# Reading an antibody interface on a Bacteroidota acetyltransferase

A tryptophan sits on a helix near the start of our target, an acetyltransferase from Bacteroidota. Around it lie a proline, two phenylalanines and several acidic side chains, with polar loops on either side.

Target sequence: MEIRSPNNPDEWEAYFQLRFKVLREPWNQAAGSEHLPDDQNAIHVLAIENNQVLGVARMHESSPLQGQVRCVAVDHSQQGKGIGRLIMKYLEQKAKENLWQEIILEARENAVPFYKSLGYQIEKESYLLFGEIQHYTMKKVF

Starting antibody Fv: VH: QITLKESGPTLVKPTQTLTLTCTFSGFSLATSTGWISWIRQPPGKALEWLALIFYSGFKRNNPSLKSRLTVTKDTSKNQVVLTMTNMDPVDTATYYCARIVALEKSYYWGQGTLVTVSS VL: DIQMTQSPSSLSTSVGDRVTITCRASQGINKKLAWYQQKPGKAPKLLIYETSTLYSGVASRFSGSGSGTDFTFTISSLQPEDVATYFCQQSNEFPLTFGQGTKLEIK

In silico complex, binder last:
Amino acid sequence: MEIRSPNNPDEWEAYFQLRFKVLREPWNQAAGSEHLPDDQNAIHVLAIENNQVLGVARMHESSPLQGQVRCVAVDHSQQGKGIGRLIMKYLEQKAKENLWQEIILEARENAVPFYKSLGYQIEKESYLLFGEIQHYTMKKVF
Amino acid sequence: QITLKESGPTLVKPTQTLTLTCTFSGFSLATSTGWISWIRQPPGKALEWLALIFYSGFKRNNPSLKSRLTVTKDTSKNQVVLTMTNMDPVDTATYYCARIVALEKSYYWGQGTLVTVSS
Amino acid sequence: DIQMTQSPSSLSTSVGDRVTITCRASQGINKKLAWYQQKPGKAPKLLIYETSTLYSGVASRFSGSGSGTDFTFTISSLQPEDVATYFCQQSNEFPLTFGQGTKLEIK
Repeated sequence: MEIRSPNNPDEWEAYFQLRFKVLREPWNQAAGSEHLPDDQNAIHVLAIENNQVLGVARMHESSPLQGQVRCVAVDHSQQGKGIGRLIMKYLEQKAKENLWQEIILEARENAVPFYKSLGYQIEKESYLLFGEIQHYTMKKVF
Repeated sequence: QITLKESGPTLVKPTQTLTLTCTFSGFSLATSTGWISWIRQPPGKALEWLALIFYSGFKRNNPSLKSRLTVTKDTSKNQVVLTMTNMDPVDTATYYCARIVALEKSYYWGQGTLVTVSS
Repeated sequence: DIQMTQSPSSLSTSVGDRVTITCRASQGINKKLAWYQQKPGKAPKLLIYETSTLYSGVASRFSGSGSGTDFTFTISSLQPEDVATYFCQQSNEFPLTFGQGTKLEIK
């Protein structure tokens, strides 16, 4: 299993397809809703094995020396294998390489225990996505 | 059923900006997946990949030409546009657009358009 | 950048002959290799993708093989309509790169 940025067009196609399948399709969001305006300039990561993309995420600098992780998605068939942890460790290493001091993210309610296990703490209650999905702002300081 | 057609000027002068349009039929950029590539071929030479753009607007440029290339899409016209600045005689080539959807094993090329750069 | 080197640069053989063209990558490309046919004044036509998979509608006399850095394209029995330039393309990493081509002629 490799954890790295997408490196070719097929990997980018699969990267965005997994983001849609996990984060948009279950809430009846239209195709194309998985693309963010600032994807062009973000740090992107995938977990890949045997040409199959198993997990994805992105991170960008949200303010000076602060990274923000978004769009963490793991294929449902691959959950429980630590893929999300590996993806987050990759992004944390990238943040440290950029001399960023902290990472924030908007965690879905059911993902809060996962991010706590990685050392993230709840900062505040945040927003309700699609009218259904409660989010919490979480932070990890290095 | 899927067709791509390149259009634009066939003669440009050195230092001018080239604008080429790829017009599609048989699919819609608004609802499609995959990507559109721009490729060029100087007379008698190898093909060179220039850039690609996904239907969403996400794009990648060849690093050797990165600052000269802009790729955009116009969903309402079902078109992708290549802009290449500061043209030089070495940029004389046939320019192609191509559509690829790897998940569907779908590969289509336009006919190409020859662009000559000379005084 | 991954450089793609084809051999030979040109080839002249007889109808019915077996034709072999090779393509070498400057580093491993995970079988992400395509073969194209291009006739004068025409757009490239995809024949083979993923090293060995024939594209829809392509004649079975065309085949591909290889792994790592070394790849082979074969025409089992050359036909008059196969006179063209053939080239390989890697899609394993950006920038996407092409071989310089092999011009195939009939004696």

The structures and outcomes discussed here are all computed, and nothing about binding has been measured. Numbering runs sequentially along each chain, without an antibody scheme. Binder residues are labelled VH or VL, and unlabelled residues belong to the target. Each mutant is compared with the working design, the best one so far.

## CDR-H2 and CDR-L1

What happens if we replace two lysines, with VH K59Q + VL K32E?

Result: a large predicted loss, so the start remains the working design. There, VH Lys59 makes a backbone hydrogen bond to Gln40, and VL Lys32 forms a salt bridge with Asp10. The mutant cannot be placed reliably on the target. A glutamate facing Asp10 would plausibly be repelled, though we cannot separate the two changes.

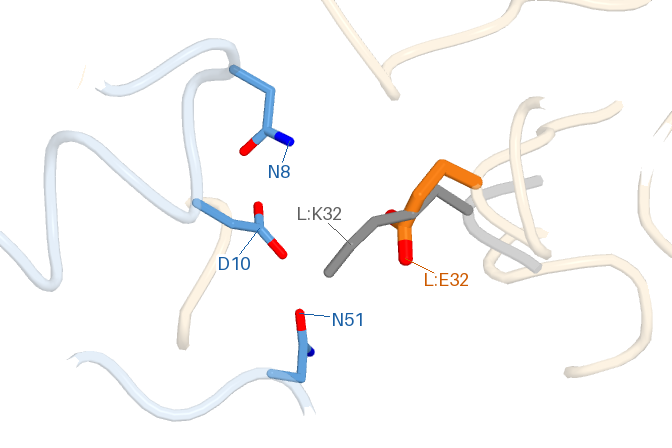
VL K32E with target Asn8, Asp10 and Asn51, showing the old side chain in gray, the new one in orange and the target residues in blue. Each close-up shows one of several predicted models, with close polar atoms joined by dashes; the text goes by what most predictions agree on, which may be fewer bonds.

How about VH L52V + S56R, both in CDR-H2?

Result: this mutant ranks far lower and is set aside. VH Leu52 rests against Pro9, while VH Ser56 touches and hydrogen-bonds to His35. Valine may be too short or arginine too bulky, but without a trustworthy model of the complex these remain guesses.

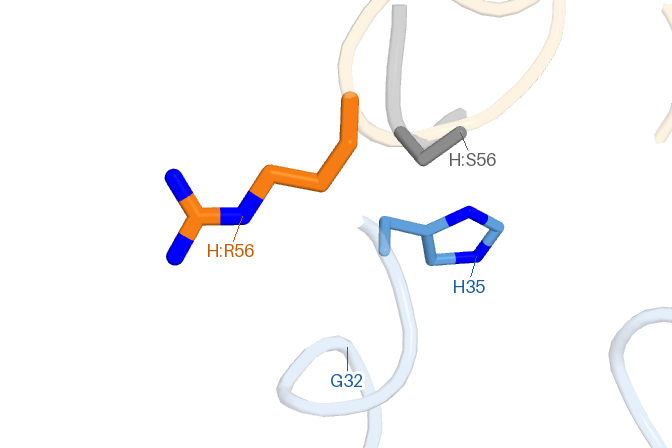
VH S56R, laid onto the earlier design's pose, with target Gly32 and His35.

And VH S56N by itself?

Result: a large predicted gain, which we carry forward. Where serine reached only His35, VH Asn56 lies against Gly32 and His35, makes a backbone hydrogen bond with His35 and also bonds to Glu34. Its amide reaches farther than a hydroxyl and can donate to a carboxylate, which probably suits this loop.

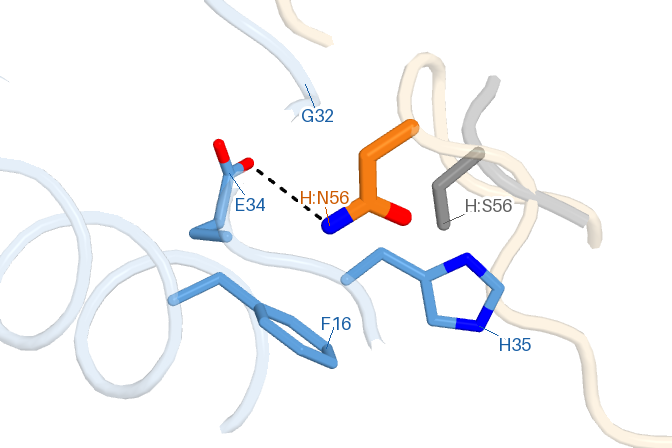
VH S56N with target Phe16, Gly32, Glu34 and His35.

## The loops around the target helix

What do you expect from VH V101S + VL F94I?

Result: the pair is predicted to be helpful, and both changes enter the working design. In CDR-H3, VH Val101 only grazed Glu13, whereas serine hydrogen-bonds to it, and a backbone bond from VH Gly34 joins in. In CDR-L3, VL Ile94 keeps Pro9 and the backbone bond with Asn7 but gives up packing against Asn7, Asn8 and Trp12. Better polar partners for Glu13 may outweigh that lost surface.

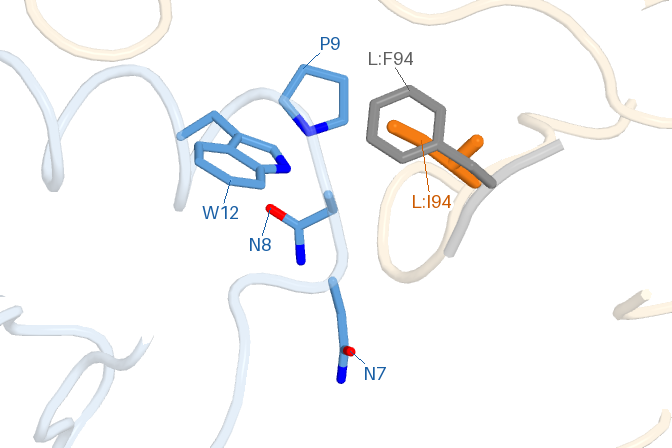
VL F94I with target Asn7, Asn8, Pro9 and Trp12.

Where does VH S32P + VL I94F take us?

Result: it ranks higher and becomes the working design. In CDR-H1, VH Ser32 had no lasting contact, while proline meets Phe20 and Ala31. The restored VL Phe94 again covers Asn7, Asn8, Pro9 and Trp12, though without the backbone bond to Asn7. Both changes add nonpolar contact, so either could be responsible.

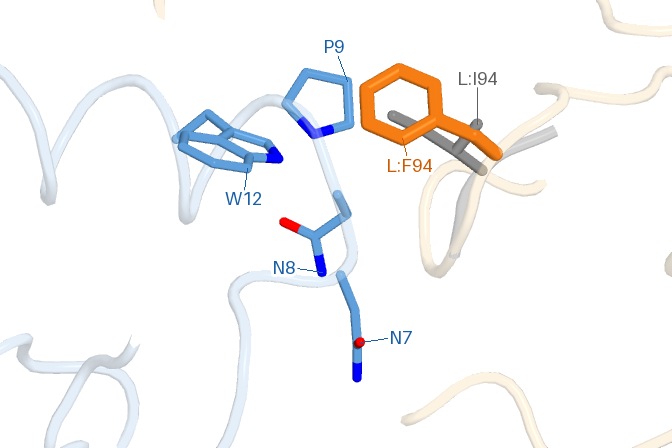
VL I94F with target Asn7, Asn8, Pro9 and Trp12.

Suppose we make VH F58Y + S101N?

Result: a predicted loss, and neither change is kept. VH Tyr58 touches the same residues as phenylalanine did: Trp12, Phe16, His35, Asp39 and Gln40. VH Asn101, however, loses serine's bond to Glu13, and the bond from VH Gly34 goes too. The contacts cast suspicion on the asparagine, which may fit poorly in the serine's place.

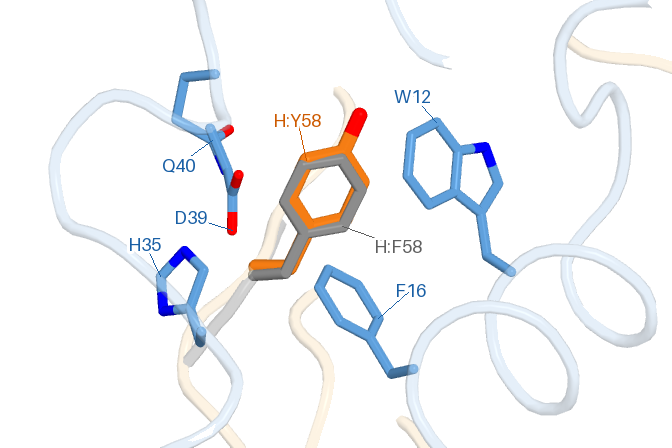
VH F58Y with target Trp12, Phe16, His35, Asp39 and Gln40.

What if two nonpolar side chains grow, in VH A30I + VL L96F?

Result: this is predicted to be very harmful, and we drop it. VH Ala30 brushed Ala31, and isoleucine finds no stable partner. VL Phe96 sits on Pro9 as leucine did. Elsewhere, VH Pro32 leaves Phe20 and VH Asn56 leaves Phe16. Added bulk may shift the fit, but the contacts do not fully explain so large a fall.

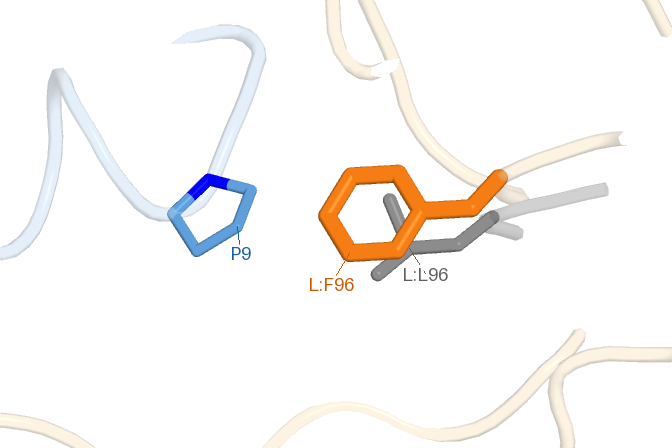
VL L96F with target Pro9.

How does VH W35N + L103H fare?

Result: it ranks lower, so the working design stands. VH Trp35 covered Pro9 and Glu13, while asparagine offers only a hydrogen bond to Glu13. VH Leu103 lay against Glu13 and Gln17, while histidine turns to Asp10. Glu13 loses its backbone bonds with VH residues 34, 102 and 103, and the like-charged VH Glu104 comes close. One new bond apparently cannot replace that network.

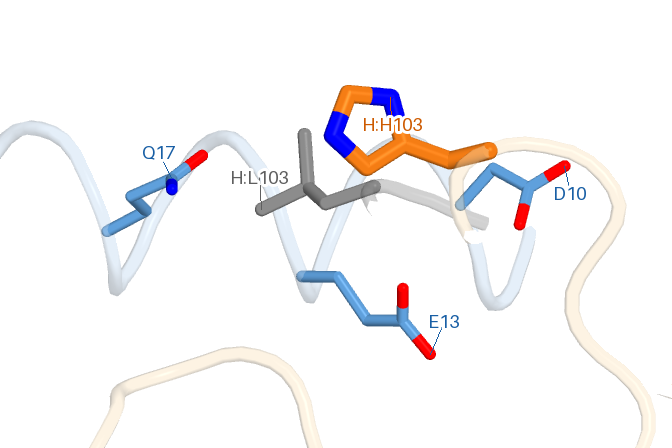
VH L103H with target Asp10, Glu13 and Gln17.

What would you predict for VH P32S + L103I?

Result: the pair is predicted to be harmless, but with no gain it is not adopted. VH Ile103 reproduces leucine's contacts with Glu13 and Gln17, and VH Ser32 gives up Phe20 and Ala31. The proline's contacts therefore seem dispensable, unless isoleucine compensates in some unseen way.

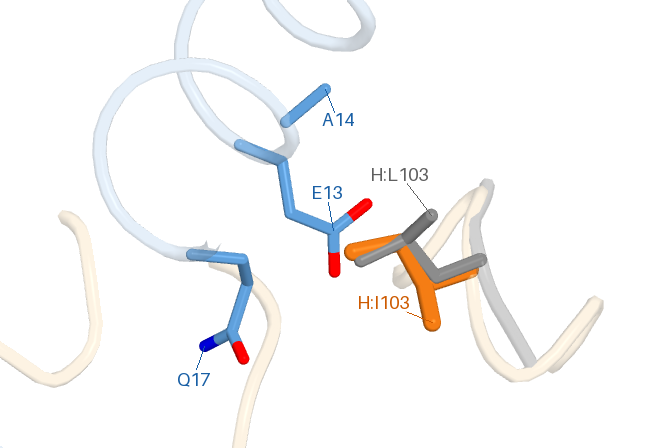
VH L103I with target Glu13, Ala14 and Gln17.

## Around target Pro9 and Trp12

Does VH R60Y + VL L96I move the ranking?

Result: it ranks about the same, and we keep the working design. VH Arg60 only skimmed Trp12 and Gln40, whereas tyrosine settles against Trp12. VL Ile96 meets Pro9 as leucine did. The extra aromatic contact brings no evident advantage in this pairing.

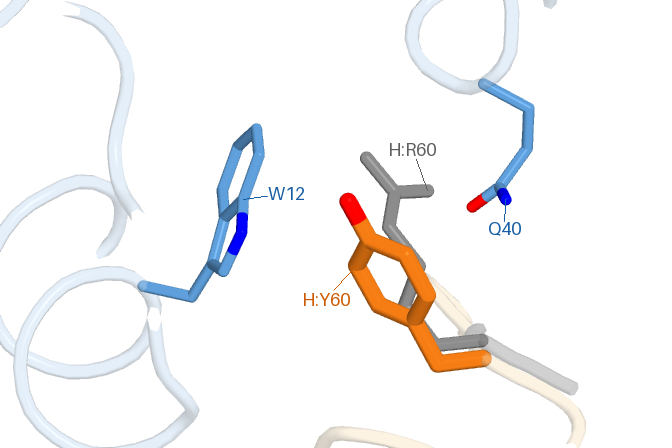
VH R60Y with target Trp12 and Gln40.

What about two alanines, VH L52A + F58A?

Result: a large predicted loss, and the mutant is discarded. VH Leu52 touched Pro9, and VH Phe58 spanned the surface from Trp12 and Phe16 to His35, Asp39 and Gln40. Neither alanine holds a contact. A methyl group is presumably too small to fill these spaces, although we cannot divide the cost between them.

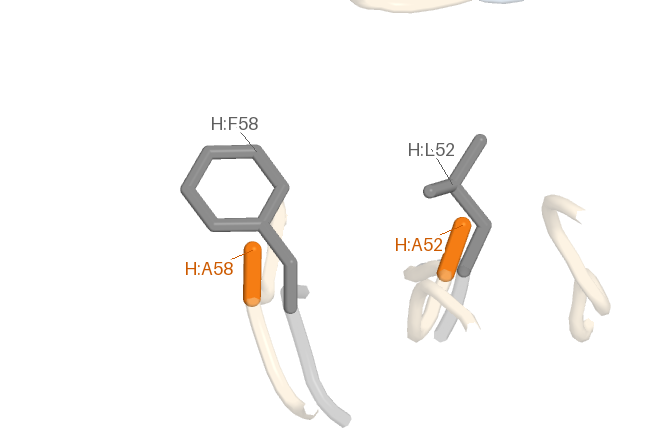
VH F58A + L52A, with the old binder laid onto the new pose and no target residue near enough to draw.

How will VH F58Y + R60E compare?

Result: essentially no predicted change, so neither is carried forward. VH Tyr58 again preserves the ring's contacts, and VH Glu60, like arginine, hardly reaches Trp12. Tyrosine's tolerance here strengthens the inference that VH S101N caused the earlier loss.

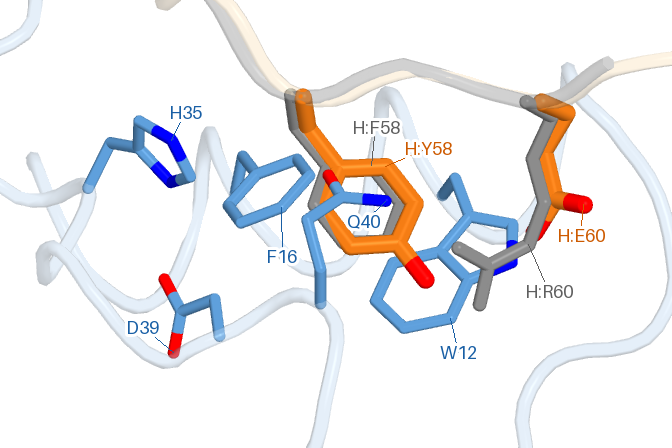
VH F58Y + R60E with target Trp12, Phe16, His35, Asp39 and Gln40.

And if we try VH A102S + VL F94M?

Result: the mutant ranks roughly level with the working design, which stays. VH Ser102 retains alanine's contact with Asp10 and its backbone bond to Glu13. VL Met94 lies against Asn8 and Pro9, trading the ring's packing on Asn7 and Trp12 for a backbone bond with Asn7. A flexible nonpolar side chain seems an adequate substitute.

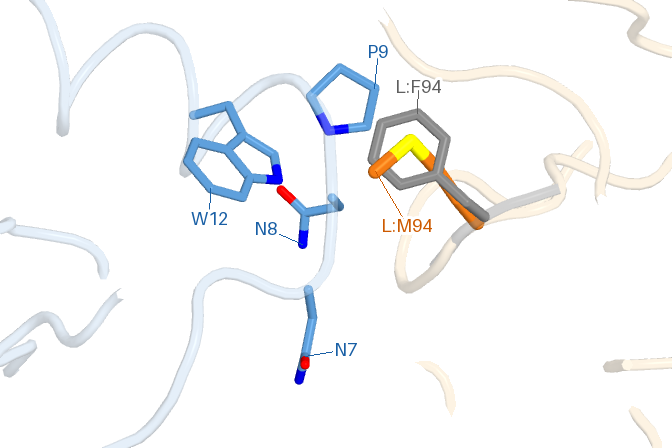
VL F94M with target Asn7, Asn8, Pro9 and Trp12.

## CDR-H1 and CDR-H2, from helix to loop

What do two tyrosines do, in VH T33Y + N56Y?

Result: they are predicted to be very harmful and are not kept. VH Thr33 scarcely met Glu13, while tyrosine presses against Glu13 and Gln17. VH Tyr56 still touches Phe16 and His35 but lacks asparagine's bond to Glu34. Nearby, VH Tyr55 stops packing against Glu34, and VH Phe58 leaves His35. The rings may crowd their neighbours, and either could contribute.

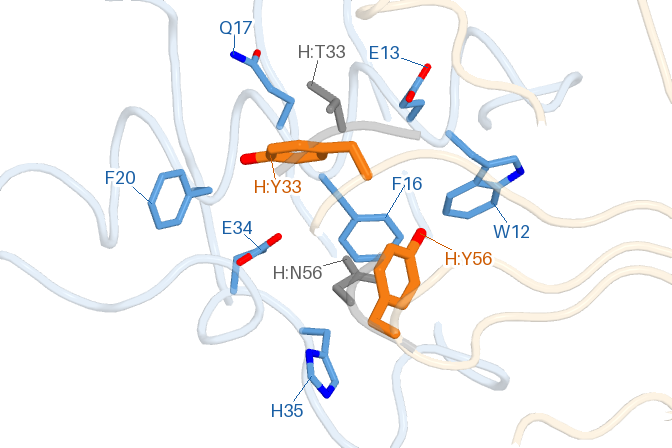
VH N56Y + T33Y with target residues including Glu13, Phe16, Gln17, Glu34 and His35.

## The whole interface

The best design overall carries VH S32P + S56N + V101S with the starting VL, and it ranks far higher than the start.

Final sequence: VH: QITLKESGPTLVKPTQTLTLTCTFSGFSLATPTGWISWIRQPPGKALEWLALIFYNGFKRNNPSLKSRLTVTKDTSKNQVVLTMTNMDPVDTATYYCARISALEKSYYWGQGTLVTVSS VL: DIQMTQSPSSLSTSVGDRVTITCRASQGINKKLAWYQQKPGKAPKLLIYETSTLYSGVASRFSGSGSGTDFTFTISSLQPEDVATYFCQQSNEFPLTFGQGTKLEIK

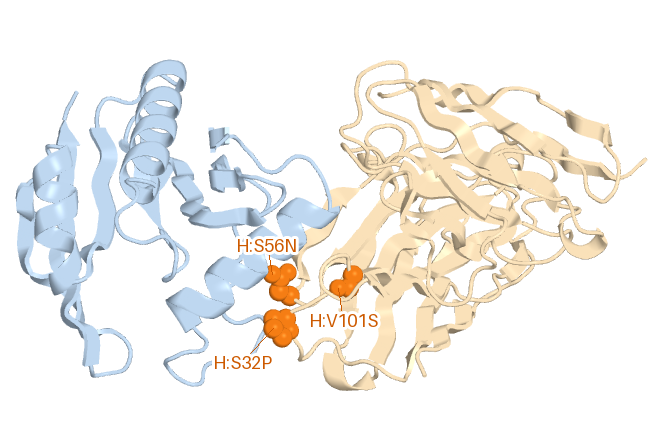
The final complex, with the target in pale blue, the binder in pale orange and the side chains that differ from the start as orange spheres.

So what does this target want? At the Glu34 and His35 loop, the predictions favor asparagine at VH 56, the only change tested alone. Around Glu13, they favor a small hydroxyl at VH 101 and backbone bonds from CDR-H1 and CDR-H3, flanked by VH Trp35 and leucine or isoleucine at VH 103. Opposite Asp10, they appear to favor the positive charge of VL Lys32.

Over Pro9, Trp12 and Phe16, the predictions favor nonpolar cover: an aromatic ring at VH 58, leucine at VH 52, leucine or isoleucine at VL 96, and phenylalanine or methionine at VL 94. VH 32, 60 and 102 tolerate the alternatives tried.

The warnings all come from paired changes and are less certain individually. The predictions disfavor an acid facing Asp10, smaller side chains at VH 52 and 58, bulky ones at VH 30, 33 and 56 or VL 96, and replacements that strip Glu13 of its hydrogen bonds.